Side-chain replacements in a minibinder against a glutamate synthase alpha subunit C-terminal domain-containing protein

The binder covers a surface made mostly of loops, with a short stretch of helix at one edge, where tyrosines are interspersed with arginines and other polar side chains. This surface belongs to a glutamate synthase alpha subunit C-terminal domain-containing protein.

Target sequence: MKKKKIDAKGVYYKELNDQIQQAAKDDIQHIVLENVNGQRYIGTRLDRPVHIDIYGVPGNDLGAYMNGSTIIVHDSGQDAIANTMNDGKIVVHGHAGDVLGYAMRGGKLFIKSNVGYRVGIHMKEYKDKVPVLVAGGTAGAFFGEYMAGGILILLGLDRKPGEPIAGDYLGTGMHGGVIYVRGEVDKTRIGKEVSVFELTKEDKAKIKKILTEYCKDLDMDLKQIMKEKFVKLIPVSHRPYGNMYCHW

The starting design is a 72-residue minibinder that meets the target mainly through its first and third helices.

Starting sequence: MTFDELEDEMSLFKVKYAMGDITASELRKLMKKAEAFIEELKKEGDPLSFFQIFLLEDIIAGMKKDIPEDSQ

Predicted starting complex, target first:
Amino acid sequence: MKKKKIDAKGVYYKELNDQIQQAAKDDIQHIVLENVNGQRYIGTRLDRPVHIDIYGVPGNDLGAYMNGSTIIVHDSGQDAIANTMNDGKIVVHGHAGDVLGYAMRGGKLFIKSNVGYRVGIHMKEYKDKVPVLVAGGTAGAFFGEYMAGGILILLGLDRKPGEPIAGDYLGTGMHGGVIYVRGEVDKTRIGKEVSVFELTKEDKAKIKKILTEYCKDLDMDLKQIMKEKFVKLIPVSHRPYGNMYCHW
Amino acid sequence: MTFDELEDEMSLFKVKYAMGDITASELRKLMKKAEAFIEELKKEGDPLSFFQIFLLEDIIAGMKKDIPEDSQ
């Protein structure tokens, strides 16, 4: 397997991405980025199976429009990770920011810790691809906003007693997909378009499969995570069901 | 043109600009197209249009941050 190290210290993001694209064209299969400090759009539009290890904190739009590469961040990330991602995998060993997974339509985004606002916004499904986003910690407001498809999982790990797992407007505008939340959800925080349900046997199998991979990638204890009950949020019609009795 | 078609075009142009494949002028032209789409959405008054306007405004703001202020 061909490997290349790139020192990103002081490198402008457009130049860094030119080096990444050139390495991919040269059939480098494993890229190690060192001293990453806020460079935006790392790995954008990669359309072949390249493995990228990032040391340092990448900037916004990590993996935007990516199709089939794997990116491992050995630190925290920032905003808009996996923006419009078609396929591939991104794993972040820390926290991340806002608008993660915007318009994501395939692949996987695994975040070890807390995430910000509007995570999972307009996630969708495309043909047979189902995007998956797992946040290990808590989320800010608008988690799953306008979600059209895919799978969001919110674990709430290491939160203090009484600390809410998500902010206000959880699932607001959701019209497809599913949100799984570990533990209880404050119903005063959910969008009026969604309701909270118990997991089916099929739900439990689905999250166990996803979280097996998540725990392997982030070196976490699946058994410990699965000890707590999960609930799911899915869209429901809020139209009143009127009985129209007409004997004529 | 649908909202989803415009959304995808904007996402694509944003990353093309980041890769150096298009100019700031080309990106600004798409932002003007999105602004016109927002004005059409405002006329419709559909509850869904509010979300679409909000999202397009956020995308436009992000694109402006990608372009240096003195770039033409």
């Amino acid at each position: 397997m061909k490997k290349k190290k790139i020192d990103a210290k002081g490198v402008y993001y457009k130049e860094l991405n030119d080096q990444i694209q050139q390495a991919a064209k040269d059939d480098i299969q494993h890229i190690v980025l060192e001293n990453v400090n806020g460079q935006r759009y790392i790995g954008t539009r990669l359309d072949r199976p390249v493995h990228i290890d990032i040391y340092g904190v990448p900037g916004n739009d990590l993996g935007a429009y990516m199709n089939g590469s794997t990116i491992i961040v050995h630190d925290s990330g920032q905003d808009a990770i996996a923006n419009t991602m078609n396929d591939g995998k991104i794993v972040v060993h820390g926290h991340a920011g806002d608008v993660l997974g915007y318009a994501m339509r395939g692949g996987k985004l695994f975040i070890k810790s807390n995430v910000g606002y509007r995570v999972g916004i307009h996630m969708k499904e495309y043909k047979d691809k189902v995007p998956v986003l797992v946040a290990g910690g808590t989320a800010g407001a608008f988690f799953g906003e306008y979600m059209a498809g895919g799978i969001l999982i919110l674990l709430g790990l290491d939160r203090k007693p009484g600390e809410p797992i998500a902010g206000d407007y959880l699932g607001t505008g959701m019209h497809g997909g599913v949100i799984y939340v570990r533990g209880e959800v404050d119903k005063t925080r959910i969008g009026k378009e969604v309701s909270v349900f118990e997991l089916t046997k099929e739900d439990k199998a689905k999250i166990k499969k996803i979280l097996t991979e998540y725990c392997k990638d982030l070196d976490m204890d699946l058994k410990q995570i699965m000890k707590e009950k999960f609930v799911k949020l899915i869209p429901v019609s809020h139209r009143p069901y009127g009985n129209m009795y007409c004997h004529w | 043109m649908t909202f989803d078609e415009l959304e995808d075009e904007m996402s694509l142009f944003k990353v093309k600009y980041a890769m150096g494949d298009i100019t700031a002028s080309e990106l600004r032209k798409l932002m003007k197209k999105a602004e016109a789409f927002i004005e059409e959405l405002k006329k419709e008054g559909d509850p869904l249009s509010f979300f679409q306007i909000f999202l397009l405004e956020d995308i436009i703001a992000g694109m402006k941050k990608d372009i240096p202020e003195d770039s033409q």

All structures and binding effects described here come from computation and would have to be confirmed by experiment. Each round makes one replacement in the current lead, which is initially the starting design.

Round 1 replaces L with A at position 12, in the first helix, where the leucine rests against target Y65. With this replacement, the binder is predicted to grip the target about as well as before, and the lead is unchanged. Alanine still reaches Y65, which suggests that the rest of the leucine adds little.

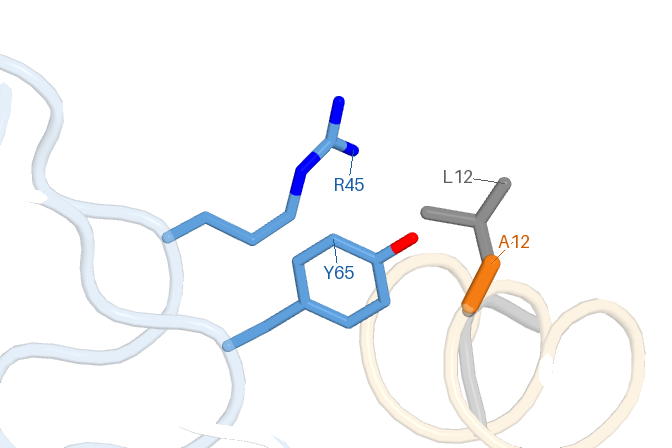
L to A at position 12, with the old side chain in gray, the new one in orange, and target R45 and Y65 in blue. Only one of the repeated predictions is pictured each time, with dashes for its possible hydrogen bonds; the discussion ignores those that don't recur across predictions.

Round 2 changes F to V at position 51, a third-helix site in contact with target I121, E145 and Y146. Engagement with the target is expected to be preserved, and the replacement is not carried forward. Valine keeps E145 and Y146 but loses I121. New contacts from binder F54 to target I121 and from binder D46 to target Y245 may compensate.

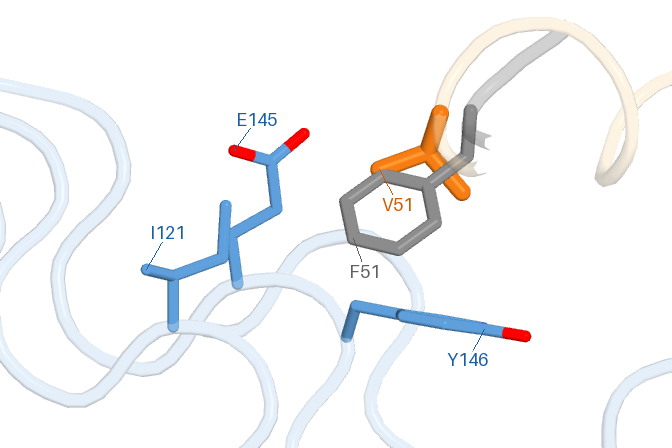
F to V at position 51, beside target I121, E145 and Y146.

Round 3 tries F to L at position 51, again removing the ring that lies against target I121, E145 and Y146. The modelled binder is neither tighter nor looser than the current lead, so phenylalanine stays. Of those partners, leucine retains only Y146. An aromatic ring thus appears dispensable here, at least when another hydrophobic side chain takes its place.

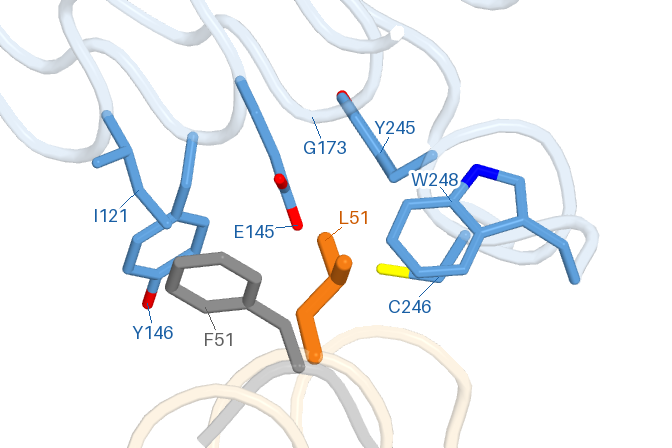
F to L at position 51, with target residues including I121, E145, Y146 and G173.

Round 4 changes A to L at position 18, where the first helix touches target Y41. The predicted effect on binding is unfavorable, and alanine is retained. Leucine also touches Y41, but binder K14 loses its salt bridge to target D61 and sits near the positively charged target R40. The added bulk may shift the helix into a poorer electrostatic arrangement.

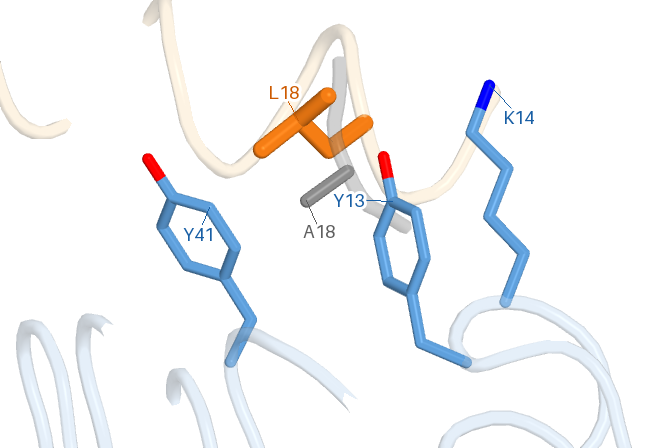
A to L at position 18, near target Y13, K14 and Y41.

Round 5 alters the third helix by D to N at position 66. The aspartate forms a salt bridge with target R40 and lies against target Y41, to which it also hydrogen bonds. The computed grip is tightened, and this variant becomes the current lead. Asparagine has no lasting contact with the target. Elsewhere, binder A18 gains a backbone hydrogen bond with target Y13, while binder M19 and L48 reach target N17 and H175, respectively. Giving up the salt bridge may let the binder settle better across the rest of the surface.

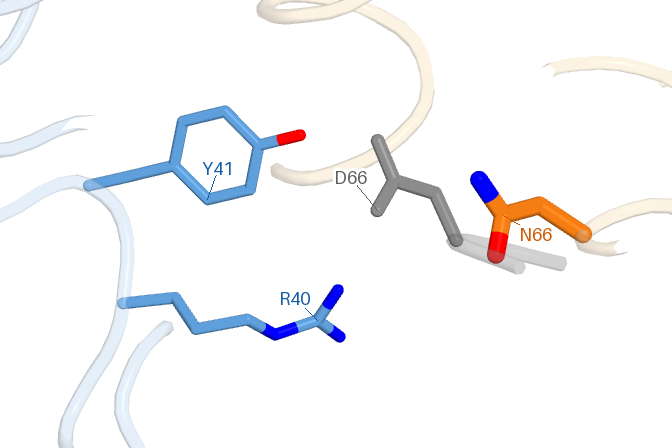
D to N at position 66, with target R40 and Y41.

Round 6 introduces V to H at position 15, where the first-helix valine nestles among target Y41, T44 and R45. With histidine, the binder is predicted to grip the target worse, so valine remains. Histidine keeps these neighbors and adds a hydrogen bond to T44. However, binder D8 loses its hydrogen bond to target Y65, and binder S11 and L12 lose their packing against target T84 and R45, respectively. The larger, polar ring probably disturbs the seating of the helix by more than its hydrogen bond repays.

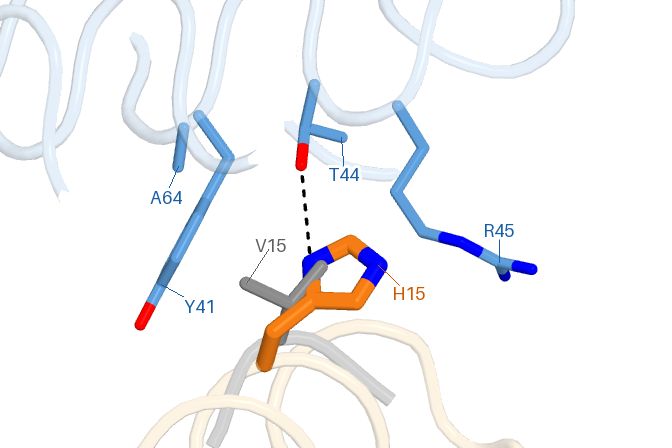
V to H at position 15, among target Y41, T44, R45 and A64.

Round 7 changes K to R at position 14, a first-helix lysine that forms a salt bridge with target D61. If the binder takes on this replacement, its predicted engagement is preserved, and the lead stands. Arginine maintains the salt bridge and adds a hydrogen bond to target Y41, so either positive side chain seems adequate.

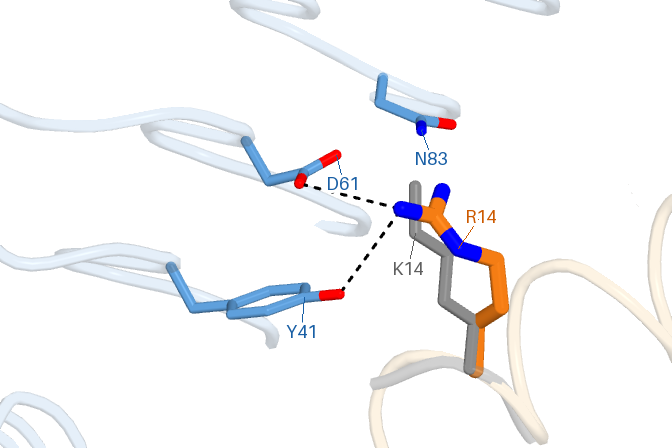
K to R at position 14, with target Y41, D61 and N83.

Round 8 makes the replacement L to K at position 48, where the third helix meets target Y146 and H175. The variant is expected to bind neither more tightly nor more loosely and is not adopted. Lysine only grazes Y146, suggesting that the leucine's contacts contribute little.

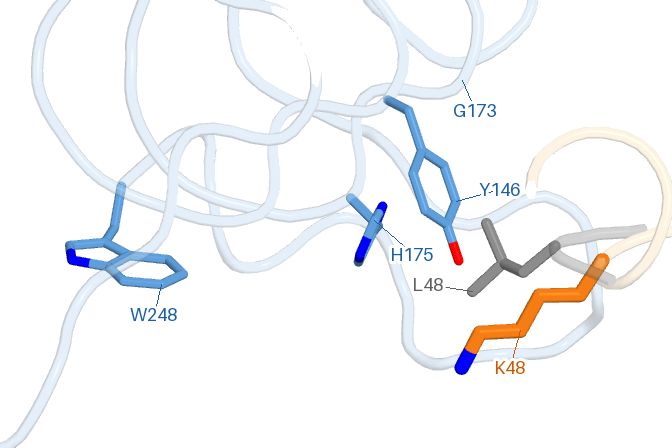
L to K at position 48, near target Y146, G173, H175 and W248.

Round 9 changes L to A at position 55, a third-helix leucine seated against target Y102, I121 and Y146. The computed effect on binding is unfavorable, and leucine is kept. Alanine makes only a glancing contact with Y102. The interface also rearranges: binder K14, D21 and N66 gain contacts, while binder A18 loses its hydrogen bond to target Y13 and binder M19 parts from target Y13 and Y41. A methyl group is probably too small for the hydrophobic patch that leucine covers.

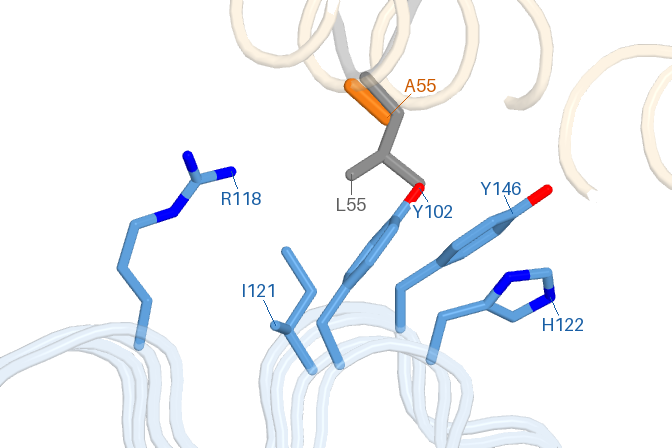
L to A at position 55, with target Y102, R118, I121, H122 and Y146.

Round 10 alters the first helix by S to N at position 11, where serine touches and hydrogen bonds to target T84. The modelled grip is tightened, and the variant, which also carries N66, becomes the current lead. Asparagine lies against target Y65 and Y102 and hydrogen bonds to the latter. Binder D8 and L12 gain backbone hydrogen bonds with Y65, and binder V15 now touches it too. Closer engagement of these tyrosines plausibly outweighs the loss of the salt bridge from binder K14 to target D61 and the hydrogen bond from binder A18 to target Y13.

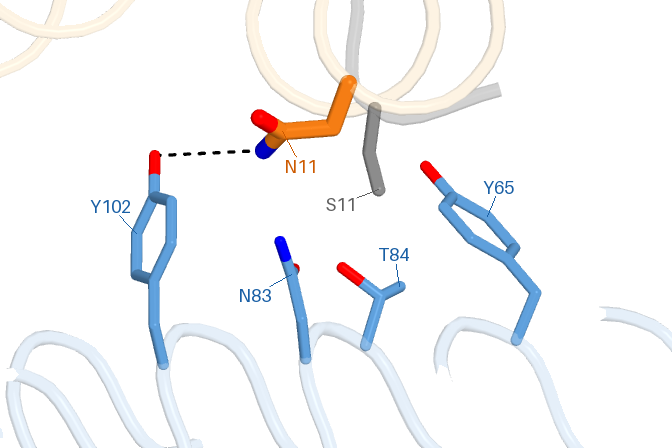
S to N at position 11, among target Y65, N83, T84 and Y102.

Round 11 tries L to F at position 55, where leucine still contacts target Y102, I121 and Y146. With phenylalanine, the binder is predicted to hold the target less well, and the replacement is dropped. The ring keeps I121 and Y146 but trades Y102 for target H122, and binder Q52 loses its packing against Y146. Since alanine also fares worse, the site appears to select for size and shape, perhaps through a close fit to Y102.

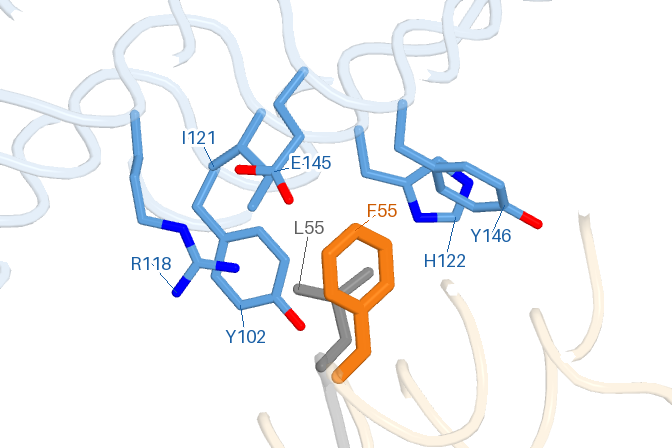
L to F at position 55, with target residues including Y102, I121, H122 and Y146.

Round 12 repeats L to K at position 48 in the new lead, where the leucine touches only target Y146. Engagement is expected to be preserved, and the lead does not change. Lysine has no persistent partner on the target, which again suggests that this position is peripheral.

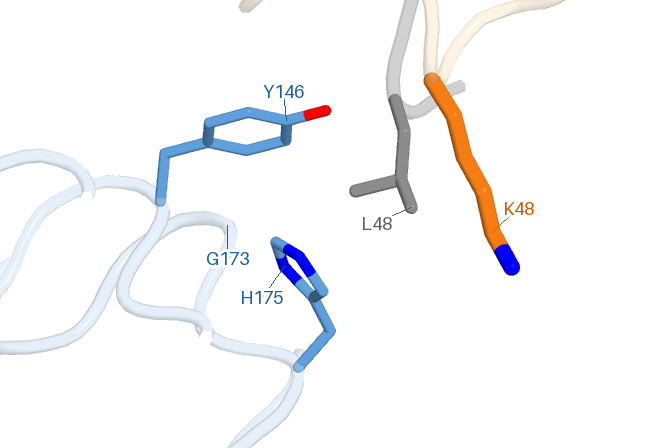
L to K at position 48, beside target Y146, G173 and H175.

Round 13 changes I to Q at position 59, a third-helix residue that just brushes target Y102. Predicted binding is neither tighter nor looser, so isoleucine stays. Glutamine forms a hydrogen bond to Y102 while binder N11 loses its own, and the exchange seems to bring no net gain.

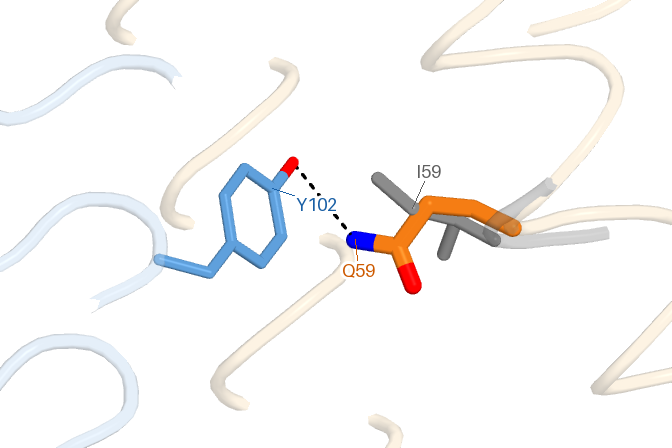
I to Q at position 59, next to target Y102.

Round 14 introduces D to Q at position 21, in the loop after the first helix, where aspartate forms a salt bridge with target R45. The computed effect on binding is neutral, and aspartate is retained. Glutamine hydrogen bonds to the same arginine, so a negative charge appears unnecessary here.

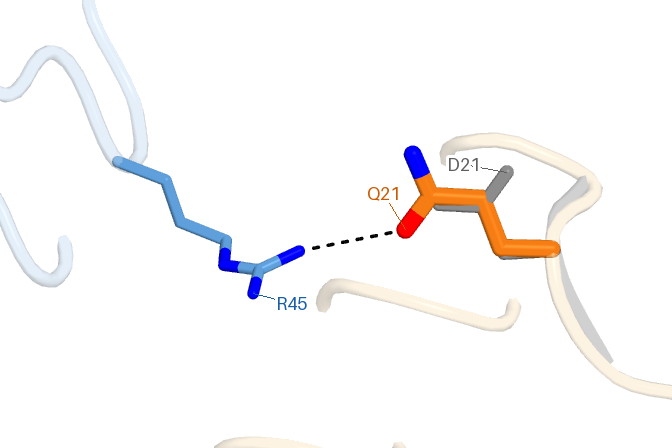
D to Q at position 21, next to target R45.

Round 15 alters the first helix by M to F at position 19, where methionine lies across target Y13, Y41 and T44. The predicted grip stays as it was, and so does the lead. Phenylalanine keeps those partners and also reaches target K14 and N17. Binder A18 regains its backbone hydrogen bond to target Y13, but binder V15 loses contact with T44, so gains and losses may cancel.

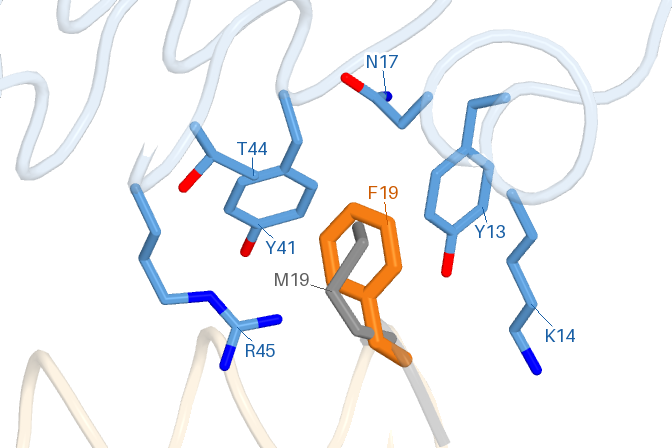
M to F at position 19, with target Y13, K14, N17, Y41, T44 and R45.

The best design overall is the lead from round 10, which combines S to N at position 11 with D to N at position 66. It is predicted to bind better than the starting design, and its interface is modelled with confidence.

Final sequence: MTFDELEDEMNLFKVKYAMGDITASELRKLMKKAEAFIEELKKEGDPLSFFQIFLLEDIIAGMKKNIPEDSQ

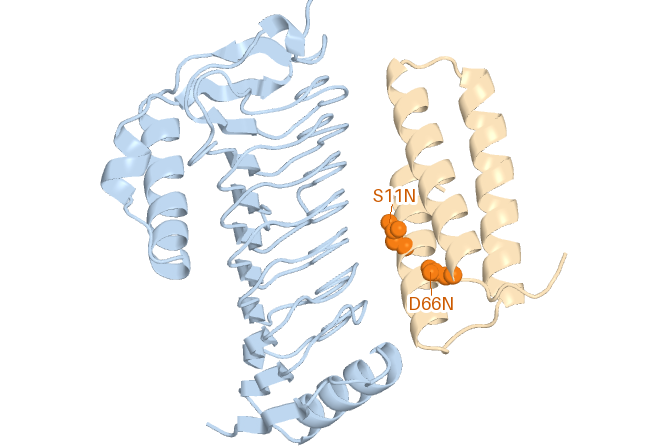
The final complex, with the target in pale blue, the binder in pale orange, and the replaced side chains N11 and N66 as orange spheres.

The predictions favor a binder that fits closely against target Y41, Y65, Y102 and Y146. On the binder's first helix, this means asparagine at position 11 to engage target Y65 and Y102, compact valine at 15 and small alanine at 18. On the third helix, it means a medium-sized aliphatic leucine at 55, and neutral asparagine over aspartate at 66 despite the lost salt bridge. Binder D4 and E7 also pair with target K124, D8 with target R105, and D58 with target R118, although no replacement tests their importance. Binder positions 12, 14, 19, 21, 48, 51 and 59 tolerate the alternatives tried without benefiting from them. The predictions argue against histidine at 15, leucine at 18, and either alanine or phenylalanine at 55, and more generally against adding a local contact at the expense of how the whole helix sits.